How does a binder grip a surface where oily side chains sit right beside charged ones? Covering the oily ones is favorable, but burying a charge is costly unless a polar partner replaces the water it loses. The target here, a DUF5615 domain-containing protein from Katanobacteria, poses that problem to a nanobody.

Target sequence: MLKLLLDANISPETARFIRSLNINTKSLIEENLSGITDEEVVALAKKEKQVILTFDFDFGYIYQLKEQDKLGVVVLRIKDQTVESANSHLERFFNYIKQKKLNLSDTMAIIEEDKYRIHQKHK

Starting nanobody: EVQLVESGGGLVQAGGSLRLSCVASGITFSFVAAAWYRQPPGNERDWVATILGNTLLYADSVKGRFTVSRDNAKNTLYLQMNSLEPEDTATYYCWDHLNKIWGQGTLVTVSS

Backbone model:
């Protein structure tokens, strides 16, 4: 079952929206953990078997590629980063993932304006 | 003002154990989000372990050998270090994420 950890650059409003889609979601902002380092975020996500959601492409790319253990990352790579825009892109993306029965647990997924780029590391 | 003071470092033989303490000075202090870092001689500071509420996180290099814990009644963060290796030689620092403060460090030397 999909579990998300929202990086500190994702609004708590988006966390509430994603939960309304029946997806287990934890937000670093809501947990008062906005100040922990990228290394700590990755370690937390691995321990709790969470997929990281972030606007930060460099974070997702660097850590997903270098991580020896399984790590799933979803990057929002969109121009309009308002809550409304992010929520719209995420709703469509999660519906797509559900319909295709894709497993994100060891995957780098990039949400772009018109498409998704999905890269599985350990296949 | 909040200050962090590490202690418990010293010289230990490989395979040995040490327990480091980091004591917060202040009337009311709780290590809710706190970490241990280490700086080997001539190298950059590396993350070792973190406590986030009830969640314990470890760098791969120390997992299974080191244990982070806290005693809120004593305003103290601990690092139990077992099966020490020469590569663990470093100055160890505690870090508090909430107050964004470092301790002064305590030196651990592991001899062969």

Nothing here is measured: all structures and effects on binding are a model's predictions. Numbering is sequential along each chain, with no antibody scheme.

The site spans a target helix carrying Glu39, Glu40, Ala43, Leu44, Lys46 and Lys47, and loop residues including Leu33, Gly35 and Ile36. Each round mutates the nanobody and compares the result with the baseline, the best design so far.

Q: Is Thr50→Glu, in CDR2, predicted to outperform the baseline?

A: No, it underperforms badly. Thr50 packs against the target's Glu40 and hydrogen-bonds to it, whereas the variant has no reliable docking. Two carboxylates placed together probably repel.

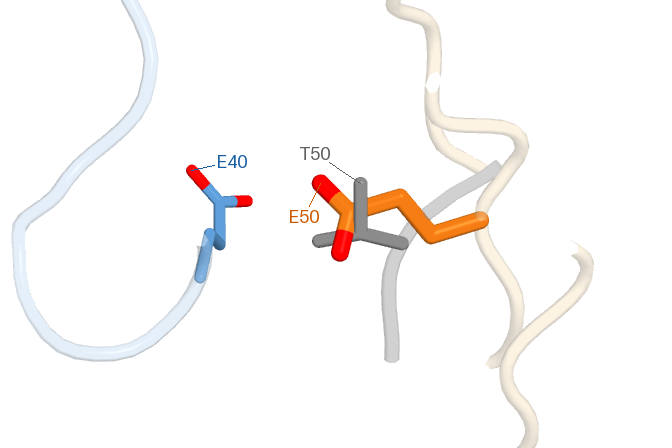
Thr50→Glu beside the target's Glu40, with the old side chain gray, the new one orange and target residues blue. The close-ups each come from a single predicted structure, whose polar contacts are dashed; the discussion ignores those that don't recur across predictions.

Q: With His97→Phe, in CDR3, does the modelled binder become less sticky?

A: Yes, much less. His97 lies against the target's Ile36 and Glu40, hydrogen-bonding to the latter. Phenylalanine keeps a ring but cannot make that bond, which may be why no convincing complex emerges.

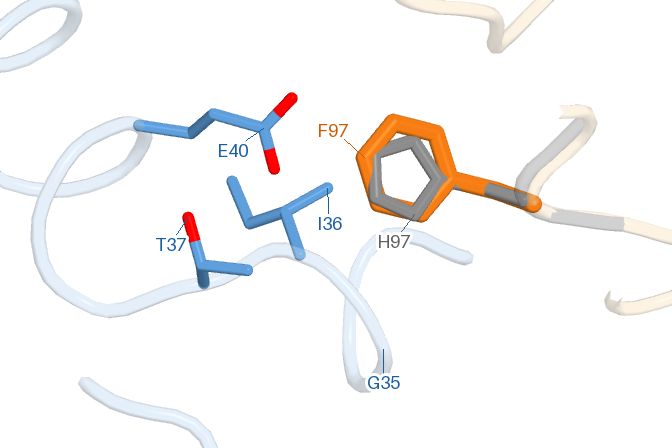
His97→Phe, overlaid on the earlier pose, with target Gly35, Ile36, Thr37 and Glu40.

Q: Does Thr50→Arg disrupt the predicted association?

A: Yes. Threonine's bond and packing with the target's Glu40 give way to an uncertain pose. Arginine has the complementary charge, but is probably too long for this space.

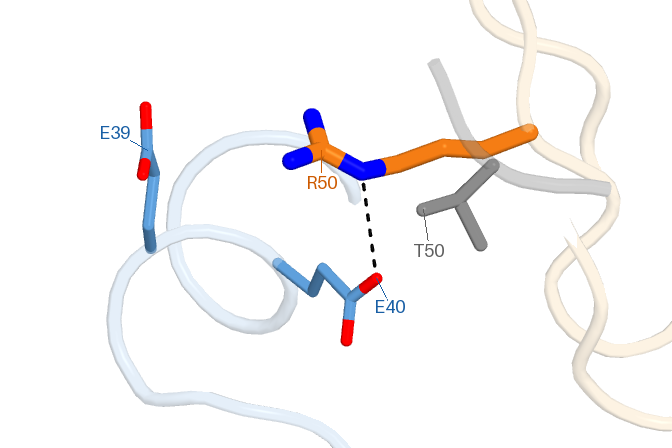
Thr50→Arg with target Glu39 and Glu40.

Q: Is His97→Gln a help, a hindrance or neither for predicted binding?

A: A large hindrance, leaving the docking unresolved. Glutamine can donate a hydrogen bond, but may lack the flat shape that lets histidine also rest against the target's Ile36 and Glu40.

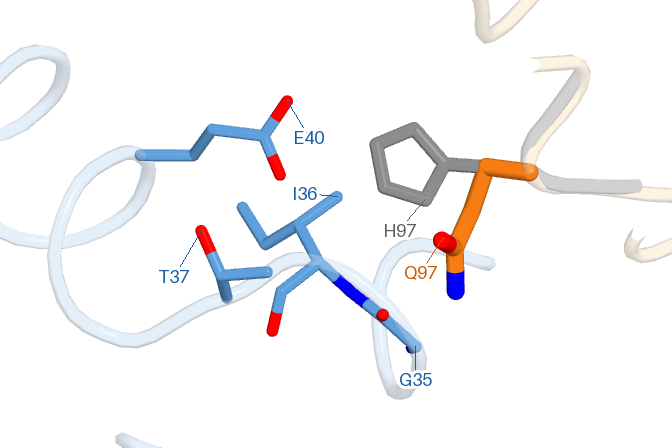
His97→Gln, overlaid on the earlier pose, with target Gly35, Ile36, Thr37 and Glu40.

Q: Does pairing Ala35→Pro in CDR1 with Thr55→Ile in CDR2 beat the baseline in the model?

A: No, it falls far short. Ala35 only grazes the target's Glu40, and Thr55 leans on its Lys47; the variant has no dependable placement. Proline may distort the backbone and isoleucine removes a hydroxyl, but their effects cannot be separated.

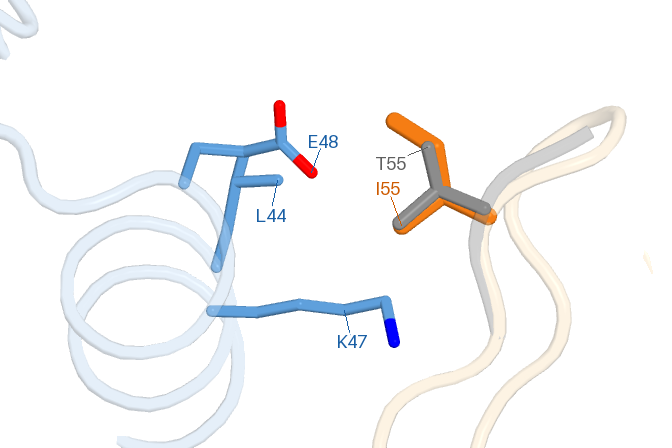
Thr55→Ile with target Leu44, Lys47 and Glu48.

Q: Is the binder expected to lose stickiness with Thr50→Val?

A: Yes, a great deal, and its pose becomes doubtful. Valine has nearly threonine's shape but no hydroxyl, which suggests that the hydrogen bond to the target's Glu40 matters.

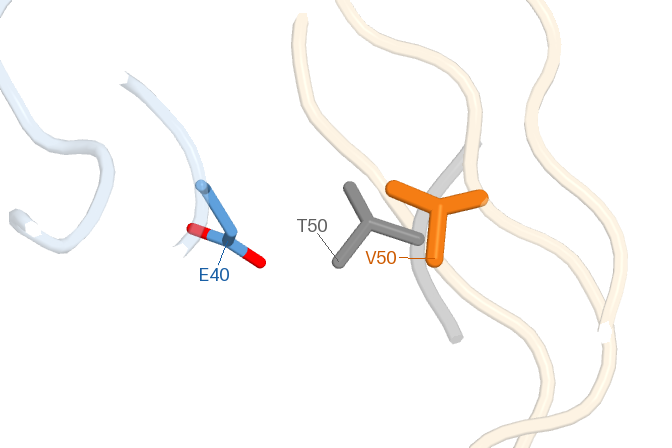
Thr50→Val with target Glu40.

Q: Do Leu52→Val and Leu57→Met, both in CDR2, disrupt the computed association?

A: Yes, severely. Leu52 covers the target's Leu33 and Ile36, and Leu57 its Ala43, Leu44 and Lys47. Both replacements are hydrophobic, yet no trustworthy pose remains. Either change of shape could be responsible.

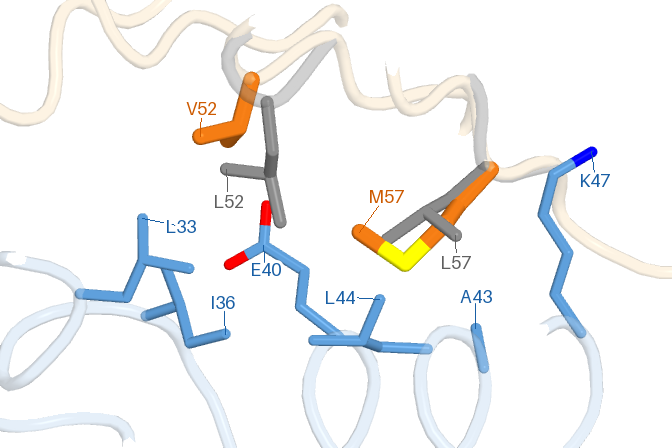
Leu52→Val and Leu57→Met, overlaid on the earlier pose, with target Leu33, Ile36, Glu40, Ala43, Leu44 and Lys47.

Q: What is the model's verdict on Ala33→Val in CDR1 together with Leu52→Tyr?

A: A help, and both enter the baseline. Val33 packs against the target's Leu33, which alanine only brushes. Tyr52 keeps contact with that leucine but gives up the target's Ile36, and the binder's His97 gains a hydrogen bond to the target's Gly35 backbone. Fuller cover of the leucine may explain the gain, though neither mutation can claim it alone.

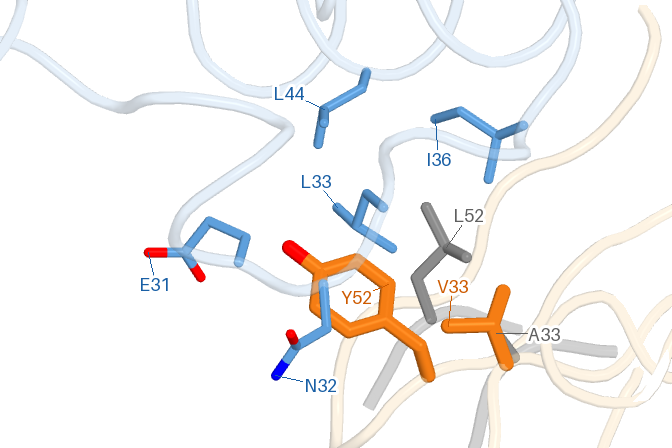
Ala33→Val and Leu52→Tyr with target Glu31, Asn32, Leu33, Ile36 and Leu44.

Q: Is Thr50→Ser predicted to improve on the baseline?

A: No, it does worse. Serine keeps the hydrogen bond to the target's Glu40 but loses the packing. The binder's Tyr37 gains a bond to that glutamate, while its His97 loses the bonds to both Glu40 and Gly35. Threonine's methyl group seems to help hold this arrangement together.

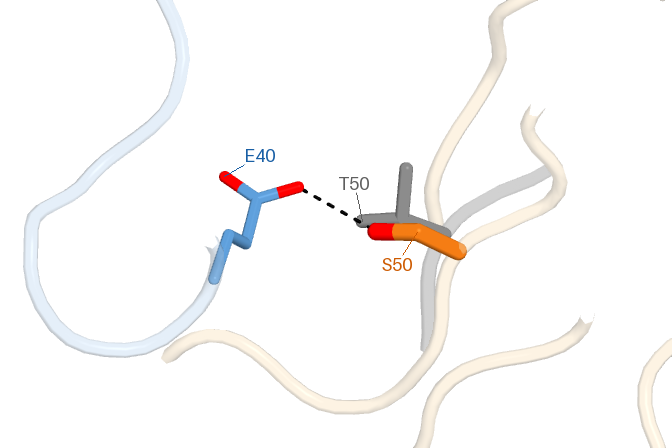
Thr50→Ser with target Glu40.

Q: With Leu56→Glu, in CDR2, does predicted stickiness drop?

A: No, it rises, and Glu56 joins the baseline. Old and new side chains alike only skim the target's Lys47. The binder's Leu57 now packs against the target's Glu40, while its His97 loses the bond to the target's Gly35. Attraction to the lysine is conceivable, but the contacts offer no clear explanation.

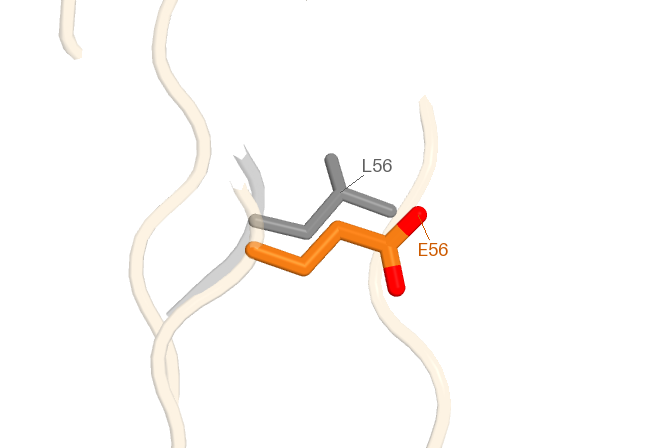
Leu56→Glu, with no target residue near enough to draw.

Q: Does Leu57→Tyr upset the modelled association?

A: Yes, badly. Leu57 fits against the target's Glu40, Ala43 and Leu44, whereas the variant cannot be placed with confidence. A bulky ring probably fits this stretch of helix poorly.

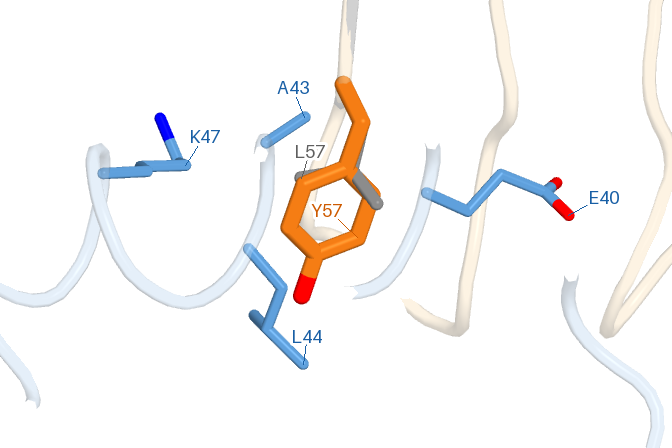
Leu57→Tyr, overlaid on the earlier pose, with target Glu40, Ala43, Leu44 and Lys47.

Q: Do Val33→Met and His97→Ser together help or hinder predicted binding?

A: They hinder it greatly, with no reliable docking. Val33 contacts the target's Leu33, while His97 touches its Ile36 and bonds to its Glu40. The earlier histidine replacements make serine a suspect, but methionine may contribute.

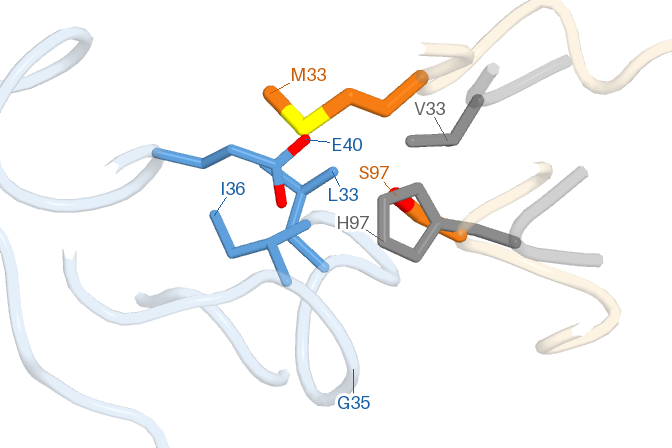
Val33→Met and His97→Ser with target Leu33, Gly35, Ile36 and Glu40.

Q: Does Leu57→Ser outperform the baseline in the prediction?

A: No, it trails far behind, and the pose is uncertain. Small, polar serine presumably cannot replace leucine's cover of the target's Glu40, Ala43 and Leu44.

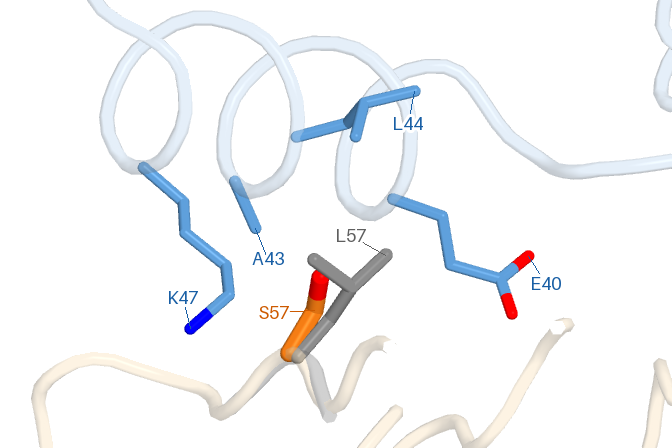
Leu57→Ser, overlaid on the earlier pose, with target Glu40, Ala43, Leu44 and Lys47.

Q: With Thr50→Asn and Thr55→Val, is the binder expected to be less sticky?

A: Yes, far less. The threonines meet the target's Glu40 and Lys47 respectively, and without them no credible complex appears. Asparagine's different geometry may not suit the glutamate, though valine's share is unknown.

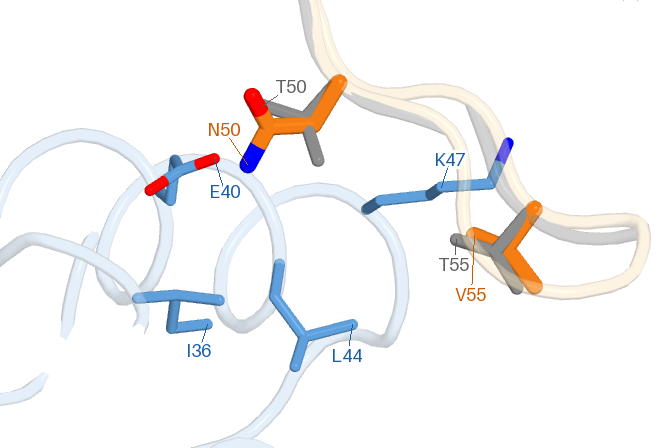
Thr50→Asn and Thr55→Val, overlaid on the earlier pose, with target Ile36, Glu40, Leu44 and Lys47.

Q: Does Leu98→Asn, in CDR3, disrupt the predicted association?

A: No, it promotes it, and Asn98 is carried forward. Neither side chain has a lasting contact with the target, but the neighboring His97 regains its packing against the target's Glu40. The benefit may be indirect, through the shape of the loop.

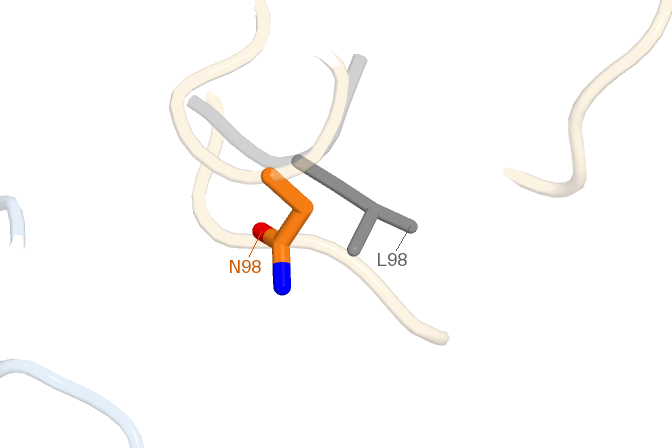
Leu98→Asn, with no target residue near enough to draw.

Q: What is the computed verdict on Thr50→Val combined with Leu57→Asp?

A: A major hindrance, leaving the docking in doubt. Valine cannot make threonine's bond to the target's Glu40, and aspartate puts a charge where leucine packs against that glutamate, Ala43 and Leu44. Valine is already damaging alone, so aspartate's part is unclear.

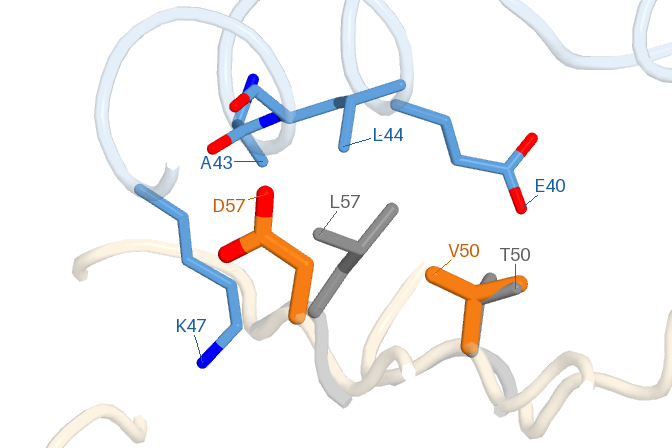
Thr50→Val and Leu57→Asp, overlaid on the earlier pose, with target Glu40, Ala43, Leu44 and Lys47.

Q: Is Val33→Ile predicted to beat the baseline?

A: No, it is about on par, and valine stays. Isoleucine keeps the contact with the target's Leu33 and reaches its Ile36, but the binder's His97 loses its own contact with Ile36. The changes may cancel.

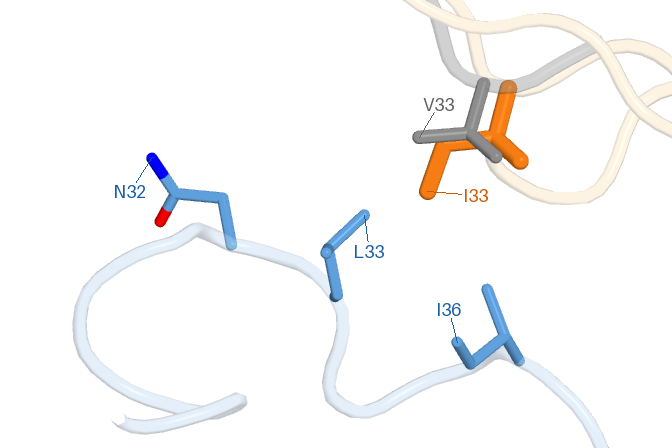
Val33→Ile with target Asn32, Leu33 and Ile36.

The best design carries Ala33→Val, Leu52→Tyr, Leu56→Glu and Leu98→Asn. It is predicted to bind far better than the starting nanobody, with a confidently modelled interface.

Final nanobody: EVQLVESGGGLVQAGGSLRLSCVASGITFSFVVAAWYRQPPGNERDWVATIYGNTELYADSVKGRFTVSRDNAKNTLYLQMNSLEPEDTATYYCWDHNNKIWGQGTLVTVSS

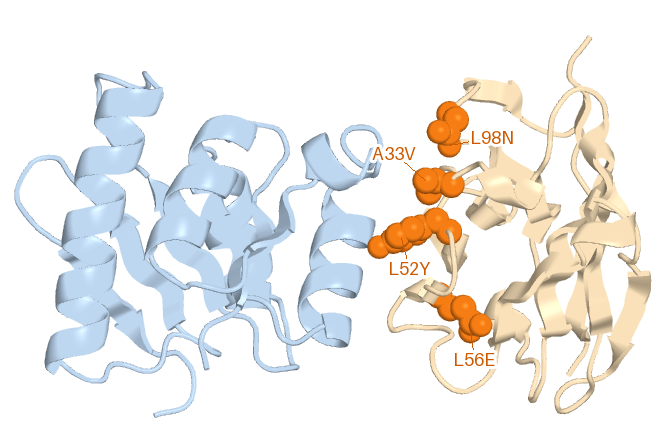
The final complex, target pale blue and binder pale orange, with side chains that differ from the start as orange spheres.

Above all, the predictions favor a binder that surrounds the target's Glu40 with closely fitting hydrogen-bond partners. Thr50 supplies a hydroxyl and a methyl, and His97 a polar ring that also covers the target's Ile36. Framework Trp47, never varied, bonds to the same glutamate and packs against the target's Glu39 and Ala43.

Around that center, the predictions favor leucine at binder position 57 for the target's Ala43 and Leu44, and valine or isoleucine at 33, alongside Tyr52, for the target's Leu33. Binder Thr55 rests on the target's Lys47, though it is never tested alone. Binder Asp60 forms a salt bridge with the target's Lys46 but remains near its like-charged Glu67 and Asp69. At the margins, polar Glu56 and Asn98 are preferred to leucines.

The changes to avoid are a charge of either sign at binder position 50, loss of its hydroxyl or methyl, replacement of His97, and a bulky aromatic or small polar residue at 57.